Nanobody mutations against a cyanobacterial DUF4382 protein

The target is a DUF4382 domain-containing protein from Cyanobacteriota.

Target sequence: MDRTWSLSLAVIPFLLGTIACTQSPDAQVGTLELRANGEDFIRQGFTSKDGWQIEFDYVYANIQNVIAYQSEPPFNPDTDVEIAAEINVLLTESAKVDLAEGNENAAPILVKQVETPAGRYNALSWELFSDTEPSLVLIGAATRDGTTIPFEITMNPSLAFFCGDFVGDQRKGILEPEGTADVEATFHFDHLFGDIDAPADEIINRGALGFDPFAALAQDGVVNLTPEDLETKLTKVEKIQLADIYKGLGHVGEGHCRAEEV

Starting nanobody: QLQLVETGGGLVKPGGSLRLSCVVSGFTFFLARMAWVRQAPGKELEWVSSIRVFGDKKYYEDSVKGRFTISTDNAKNTLYLQMSSLKPEDTAVYYCARAYGVSSGGLFAHWGQGTQVTVSS

A model of the two together, with the target as the first chain:
């Protein structure tokens, strides 16, 4: 449009292509934000299935190879083997996040912003993995019946999560040209500790460890557990539970993901 | 084994400087909330400075702001306190400590042995 009146009737034909040049920015791209979320309970604290009020100083996760996809057809983590997508974007090779950062009203953690093709990002994959550092560390304090136990629980799961569309906010992943949208890696720690507000016989509580197995390993009133401690000091049943719990951590809002060992 | 070992104390004249070090082991240092706490002769323990190592968020008691600097070297699992413009009232045993918990105002669960700082003419 702006080129049209710069096209005067100059004789030399090559000038008539001038309009060339002054177009708005490529309207087919926008900014995609990667966000991480440990849910409100991580920032507020919550009560485990076995009655411990848990509060966190840090919930450290090392995430790697985060990829957003425009999949067609939409990926179903329950039935599909691979995410089929013509457009996929590496959002970050790695990021270290504290899921407990901020107050109870803070937005999900902003991890990265990437300029990407506009469209609907309806699948997400990432790894909970690191070669050189723990992939998951929980630090805080747990209180029951007037007893407070500080804890540092170092875990080292090595998993990839393959997720479909975000379940919750319908605006997630919808990126308009020159717009901004976000995708979210969500972690559900009620799978680890359970939730006293759920019935004891619900799957979330039956599968969870609670805090009692960790409290039983306290020394001088403090829980300080390494991955080696978890391997050698938990019972066989508890270790099997923990392995299954890790596979259930990764979500996209309330949407489940398929987990695979890395 | 959790260990916190302070060094760097000594005798210094008013206006002088010292650097305290605290080498730690037995916990994940880069995810620690660390503090310096001091006790002057005949006085109660006084919080001096703290740091949330991840995110490098630093805090100071009012009387030391601008004079003391808390820092870390994560590769060496070491906490530092750089003290300058020292005053006689800074004379104390200085302890390195690790804090836990948010809602209880911080529980100092692990302590070092302490290092003496004496500021005297």
């Amino acid at each position: 449009m702006d080129r049209t009146w710069s096209l005067s009737l100059a004789v030399i034909p090559f000038l008539l292509g001038t309009i060339a040049c002054t177009q708005s920015p490529d309207a087919q791209v926008g900014t995609l934000e990667l966000r991480a979320n440990g849910e409100d309970f991580i920032r507020q604290g919550f009560t485990s299935k076995d009655g411990w009020q848990i509060e966190f100083d840090y919930v450290y996760a090392n995430i790697q190879n985060v990829i957003a996809y425009q999949s067609e057809p939409p990926f179903n983590p329950d039935t599909d083997v691979e995410i089929a997508a013509e457009i996929n974007v590496l959002l970050t090779e790695s990021a270290k996040v504290d899921l407990a950062e901020g107050n109870e009203n803070a937005a999900p953690i902003l991890v990265k912003q990437v300029e990407t093709p506009a469209g609907r990002y309806n699948a997400l994959s990432w790894e909970l993995f690191s070669d050189t550092e723990p992939s998951l560390v929980l630090i805080g304090a747990a209180t029951r019946d007037g007893t407070t136990i500080p804890f540092e629980i170092t875990m080292n799961p090595s998993l990839a999560f393959f997720c479909g569309d975000f379940v919750g906010d319908q605006r997630k992943g919808i990126l308009e040209p020159e717009g901004t949208a976000d995708v979210e890696a969500t972690f559900h720690f009620d799978h680890l500790f359970g939730d006293i507000d759920a019935p004891a016989d619900e799957i979330i509580n039956r599968g969870a460890l609670g805090f009692d197995p960790f409290a039983a390993l306290a020394q001088d009133g403090v829980v300080n557990l390494t991955p080696e401690d978890l391997e050698t000091k938990l019972t066989k049943v508890e270790k099997i539970q923990l392995a299954d719990i890790y596979k259930g951590l990764g979500h996209v809002g309330e949407g489940h993901c398929r987990a695979e060992e890395v | 084994q959790l260990q916190l070992v302070e060094t760097g104390g000594g005798l210094v004249k008013p206006g002088g400087s010292l650097r305290l070090s605290c080498v730690v082991s037995g916990f994940t240092f880069f995810l620690a909330r660390m503090a310096w706490v001091r006790q002057a002769p005949g006085k109660e323990l006084e919080w001096v400075s703290s740091i949330r190592v991840f995110g490098d968020k630093k805090y100071y008691e009012d009387s030391v702001k601008g004079r003391f600097t808390i820092s870390t070297d994560n590769a060496k699992n070491t906490l530092y306190l750089q003290m300058s413009s020292l005053k006689p009232e800074d004379t104390a045993v200085y302890y390195c400590a690790r804090a836990y918990g948010v809602s209880s105002g911080g529980l100092f669960a692990h302590w070092g042995q302490g290092t003496q700082v004496t500021v005297s003419s």

All structures here, and every verdict on whether a mutation helps, harms or preserves binding, are computed rather than measured.

1. Problem: The nanobody's F54, in CDR2, rests against target Y58, Y60, K96, V97 and D98. What does F54→L do? Solution: Predicted binding is greatly reduced, so the starting design remains the current lead. No reliable complex emerges, perhaps because leucine cannot cover this broad patch as a flat ring does.

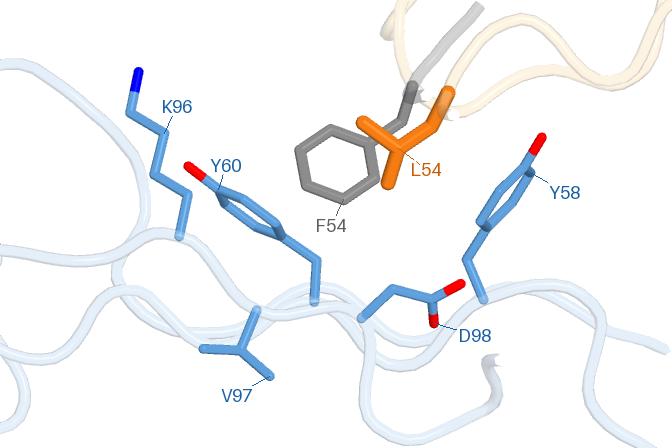
F54→L beside target Y58, Y60 and K96, with the old side chain gray, the new one orange and target residues blue. Only one of the repeated predictions is pictured each time, with dashes for its possible hydrogen bonds; some don't hold up in repeat predictions, and the text doesn't count them.

2. Problem: Binder V53 in CDR2 grazes target Y58. In CDR3, Y100 lies on target I139 and P150, and S103 hydrogen-bonds to target E55. How does V53→I/Y100→F/S103→T fare? Solution: It underperforms in silico and is dropped. Its placement is uncertain, and the contacts do not reveal which of these conservative mutations is responsible.

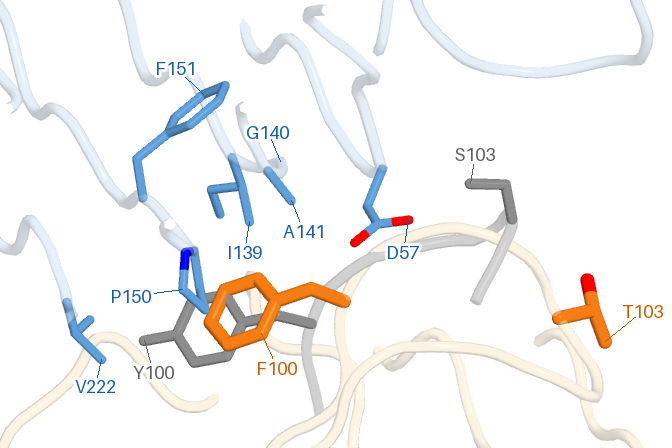
Y100→F/S103→T with target D57, I139, P150 and F151.

3. Problem: Binder R98 in CDR3 forms a salt bridge with target E152. What follows from R98→N? Solution: The predicted effect is strongly negative, and arginine stays. The variant has no dependable binding mode, probably because short, neutral asparagine cannot replace the charge pair.

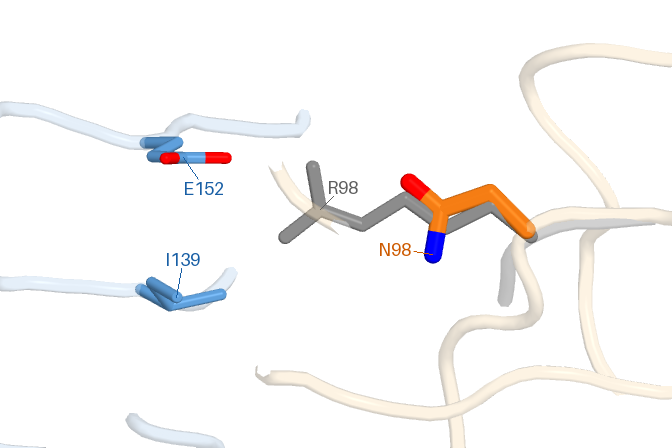
R98→N overlaid on the earlier pose, near target I139 and E152.

4. Problem: Binder T28 in CDR1 hydrogen-bonds to target E152. What does T28→L do? Solution: Predicted binding is greatly improved, and this becomes the current lead. L28 packs against target V137 and E152, while binder R33 gains contact with target D57. Covering nonpolar surface here seems to be worth more than the hydrogen bond.

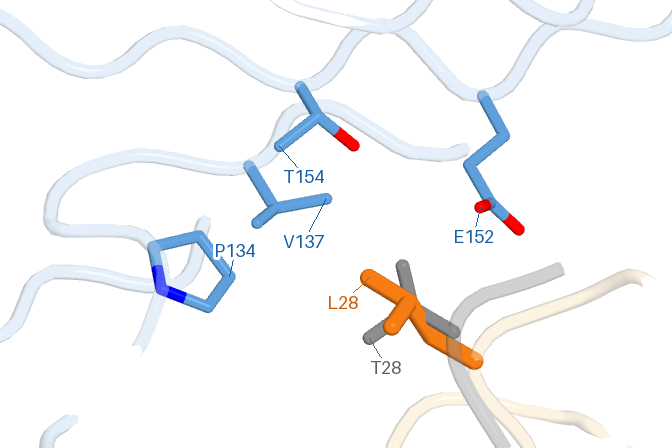
T28→L among target P134, V137, E152 and T154.

5. Problem: Binder G101 in CDR3 makes a backbone hydrogen bond to target D57. How does G101→K compare with the current lead? Solution: It underperforms badly in silico, so glycine is kept. The variant cannot be placed reliably. This close backbone approach may leave no room for a long side chain, or may need glycine's flexibility.

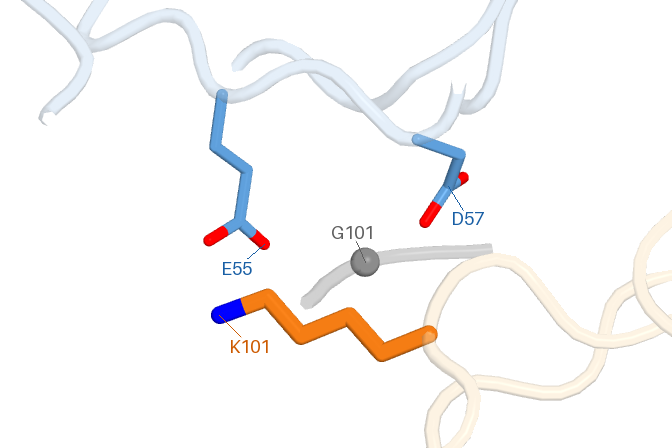
G101→K overlaid on the earlier pose, near target E55 and D57.

6. Problem: Binder L31 in CDR1 sits among target Y58, Y60, V137 and I139. What happens with L31→D? Solution: Predicted binding is sharply reduced, and the mutation is discarded. No convincing complex forms, plausibly because burying a charge among aromatic and aliphatic groups is costly.

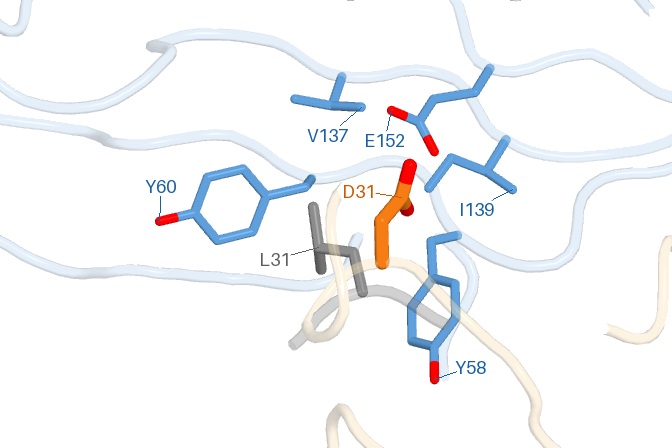
L31→D overlaid on the earlier pose, among target Y58, Y60, V137 and I139.

7. Problem: Binder A32 in CDR1 and G101 in CDR3 make backbone hydrogen bonds to target Y58 and D57, respectively. What is the effect of A32→S/G101→K? Solution: The predicted effect is strongly negative, and the current lead stands. The binding geometry is unresolved. G101→K was damaging alone and could explain the whole loss, so this says little about serine.

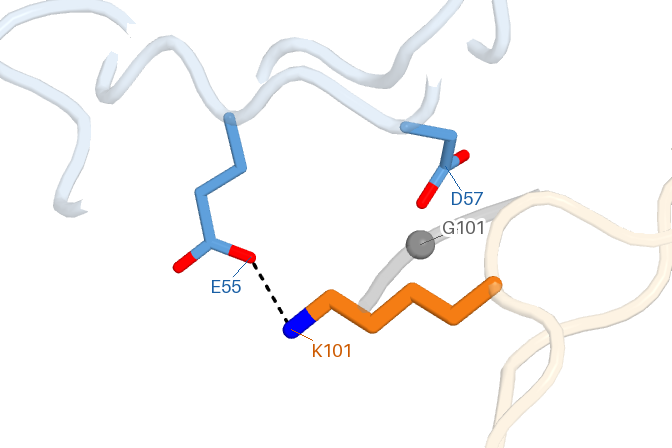
G101→K beside target E55 and D57.

8. Problem: Binder F54 touches target Y58, Y60, K96 and D98, while binder Y100 covers target I139 and P150. How does F54→R/Y100→A fare? Solution: It underperforms by a wide margin in silico and is set aside. No trustworthy arrangement is found. Removing both rings probably strips packing from two patches, though their shares cannot be separated.

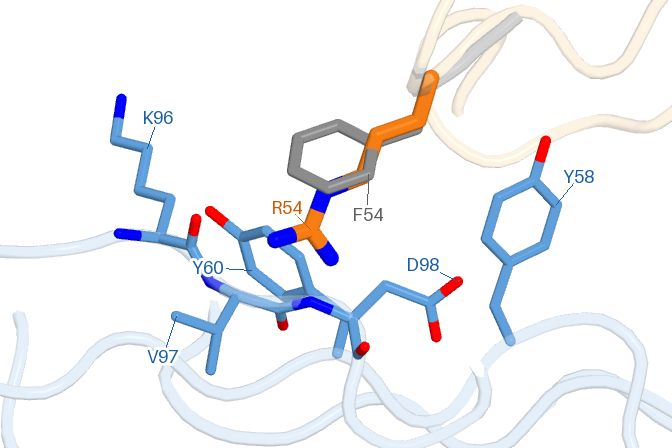
F54→R overlaid on the earlier pose, near target Y58, Y60, K96 and D98.

9. Problem: Binder L28 contacts target V137 and E152, and L107 in CDR3 contacts target T148 and P150. What does L28→V/L107→F do? Solution: Predicted binding is much reduced, so both leucines stay. The new contacts are uncertain. Valine may fall short of its partners, phenylalanine may crowd its site, or both.

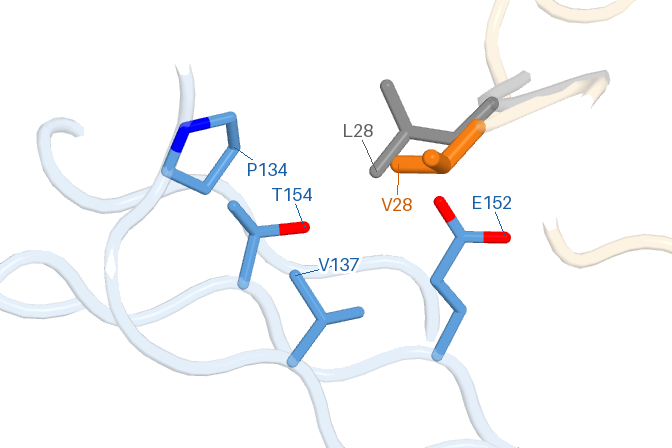
L28→V beside target V137, E152 and T154.

10. Problem: Binder R52 in CDR2 hydrogen-bonds to the target's D57 backbone, leans on its Y58 and forms a salt bridge with its D98. Binder L28 meets target V137 and E152. What comes of L28→H/R52→M? Solution: The predicted effect is strongly negative, and neither mutation is kept. H28 touches target V137 and hydrogen-bonds to target T154, but M52 retains only the Y58 contact. Binder R33 also loses its packing against target D57, and binder F54 loses target Y60 and K96. The missing polar anchors at 52 are a likely cause, though histidine may contribute.

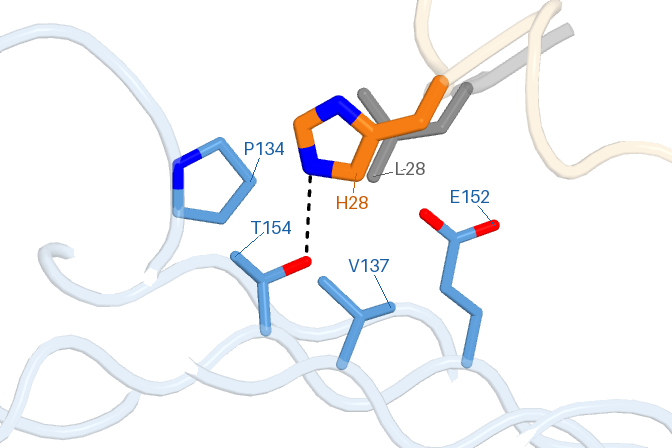
L28→H beside target V137, E152 and T154.

11. Problem: Binder R33 in CDR1 lies against target D57 and Y58, forming a salt bridge with the former. What about R33→K? Solution: Predicted binding is essentially unchanged, and the current lead keeps arginine. Lysine loses the Y58 contact but preserves both interactions with D57, suggesting that charge matters more than shape here.

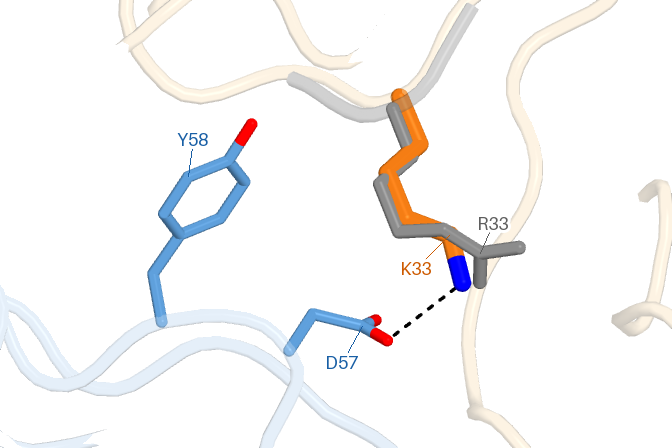
R33→K beside target D57 and Y58.

12. Problem: Binder L31 and F54 share target Y58 and Y60. The first also reaches target V137 and I139, the second target K96 and D98. How does L31→M/F54→R perform? Solution: In silico it underperforms severely, leaving the current lead in place. No credible pose results. Every replacement of F54 has accompanied a large loss, which points to the missing ring, although methionine is not tested alone.

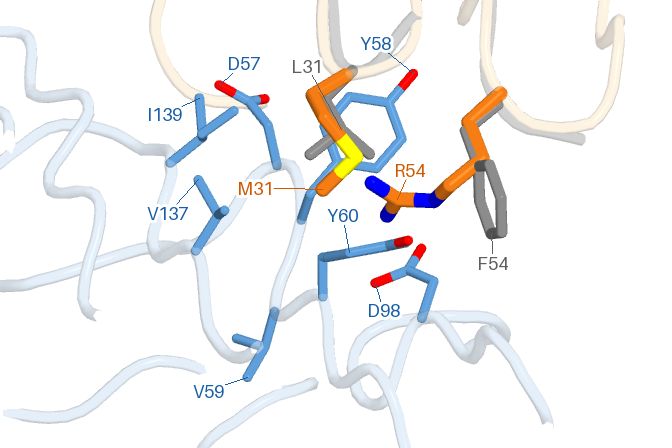
L31→M/F54→R overlaid on the earlier pose, with target Y58, Y60, D98 and I139.

13. Problem: Binder F30 in CDR1 rests on target Y60, and binder V53 makes a backbone hydrogen bond to target Y58. What does F30→I/V53→Y do? Solution: Predicted binding is greatly reduced, and the pair is dropped. The complex is too uncertain to interpret. Isoleucine may sacrifice aromatic packing, or the bulky tyrosine may displace CDR2.

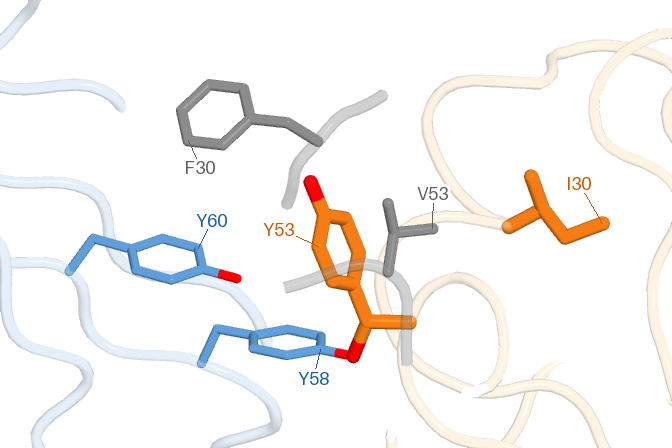
F30→I/V53→Y beside target Y58 and Y60.

14. Problem: Binder F27 in CDR1 and A99 in CDR3 only brush target E152 and D57, respectively. What follows from F27→Y/A99→Y? Solution: The predicted effect is strongly negative, so neither is adopted. No clear docking emerges, and such slight contacts do not explain the loss. The larger side chains might disturb the nanobody's own loops.

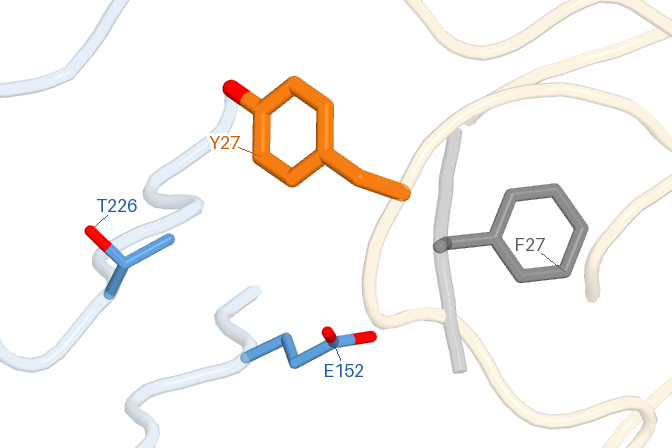
F27→Y overlaid on the earlier pose, with target E152 and T226.

15. Problem: Binder A32 has a backbone hydrogen bond to target Y58, and binder Y100 lies on target I139 and P150. How does A32→S/Y100→F fare? Solution: It outperforms the current lead in silico and replaces it. S32 keeps the backbone bond and F100 the same packing partners, so the tyrosine hydroxyl appears dispensable. The contacts neither explain the gain nor assign it to one mutation.

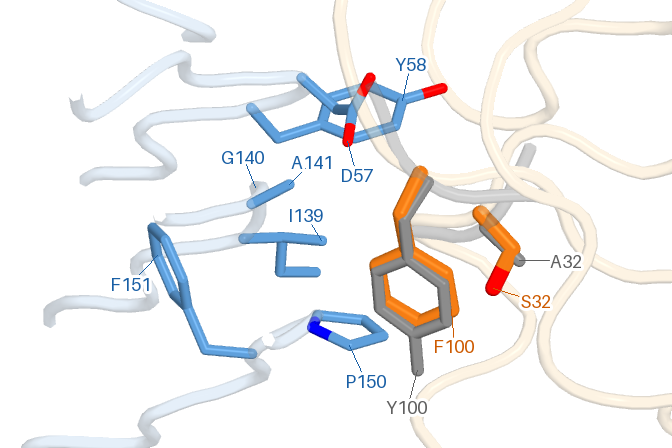
A32→S/Y100→F with target Y58, I139 and P150.

16. Problem: Binder R52 engages the target's D57 backbone, Y58 and D98. In CDR3, V102 meets target E55 through packing and a backbone hydrogen bond, and A109 touches target P150. What does R52→K/V102→I/A109→V do? Solution: Predicted binding is improved, and all three mutations join the current lead. Each position keeps its contacts, including the salt bridge to target D98. Binder K57 gains a salt bridge with target E101, and binder F100 reaches target F151. Meanwhile, binder S32 loses its bond to target Y58, and binder L107 leaves target T148. Conserved charge and slightly larger nonpolar groups may refine the fit, but no single mutation can be credited.

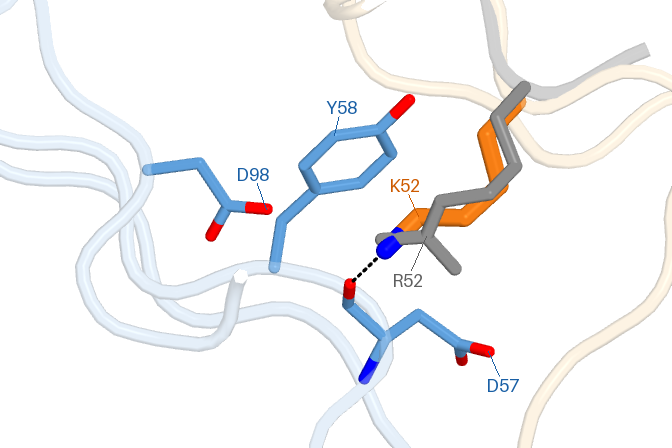
R52→K beside target D57, Y58 and D98.

17. Problem: Binder L31 nestles among target Y58, Y60, V137 and I139, and binder G101 has a backbone hydrogen bond to target D57. What happens with L31→Y/G101→Q? Solution: Predicted binding is sharply reduced, and the current lead is retained. The variant finds no reliable position, possibly because both mutations add bulk where the fit is already close.

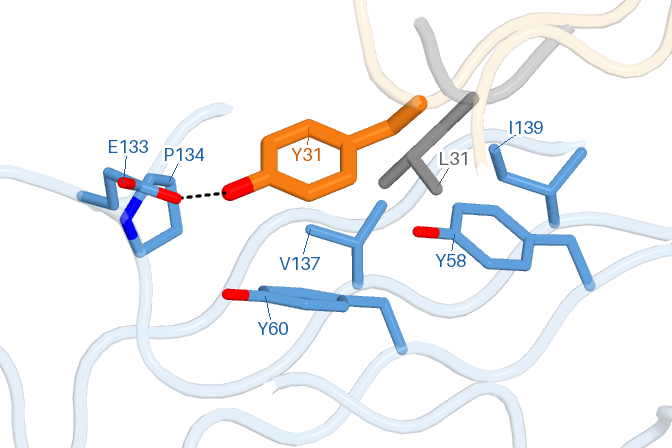
L31→Y among target Y58, Y60, V137 and I139.

The best design overall comes from trial 16 and carries T28→L/A32→S/R52→K/Y100→F/V102→I/A109→V. It far outperforms the start in silico, and its interface is predicted with confidence.

Final sequence: QLQLVETGGGLVKPGGSLRLSCVVSGFLFFLSRMAWVRQAPGKELEWVSSIKVFGDKKYYEDSVKGRFTISTDNAKNTLYLQMSSLKPEDTAVYYCARAFGISSGGLFVHWGQGTQVTVSS

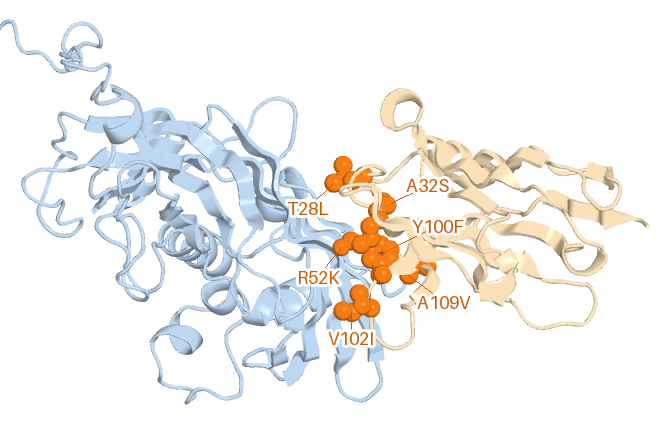
The final complex, with the target pale blue, the binder pale orange and side chains that differ from the start as orange spheres.

The predictions favor a binder that covers this target's strands with well-fitted nonpolar side chains. Leucines at binder 28 and 31 cover the area around target V137, with L28 the only gain traced to a single mutation. Binder F30 and F54 supply rings for the patch around target Y58 and Y60. A ring at binder 100 suits target I139 and P150, and binder L107 and V109 add aliphatic contact with that proline.

Around this core, the predictions favor positive charges facing the target's acids: binder R33, K52, K57 and R98 pair with target D57, D98, E101 and E152, respectively. Either lysine or arginine appears acceptable at binder 33 and 52. Backbone hydrogen bonds tie binder G101, I102 and S103 to target D57 and E55, and binder V53 and F54 to target Y58.

In the binder, the predictions argue against an acid at 31, loss of the ring at 54, loss of the charge at 98 and a long side chain at 101. Less certainly, because these came with other mutations, they also disfavor a neutral residue at 52 and tyrosine at 27, 31, 53 or 99.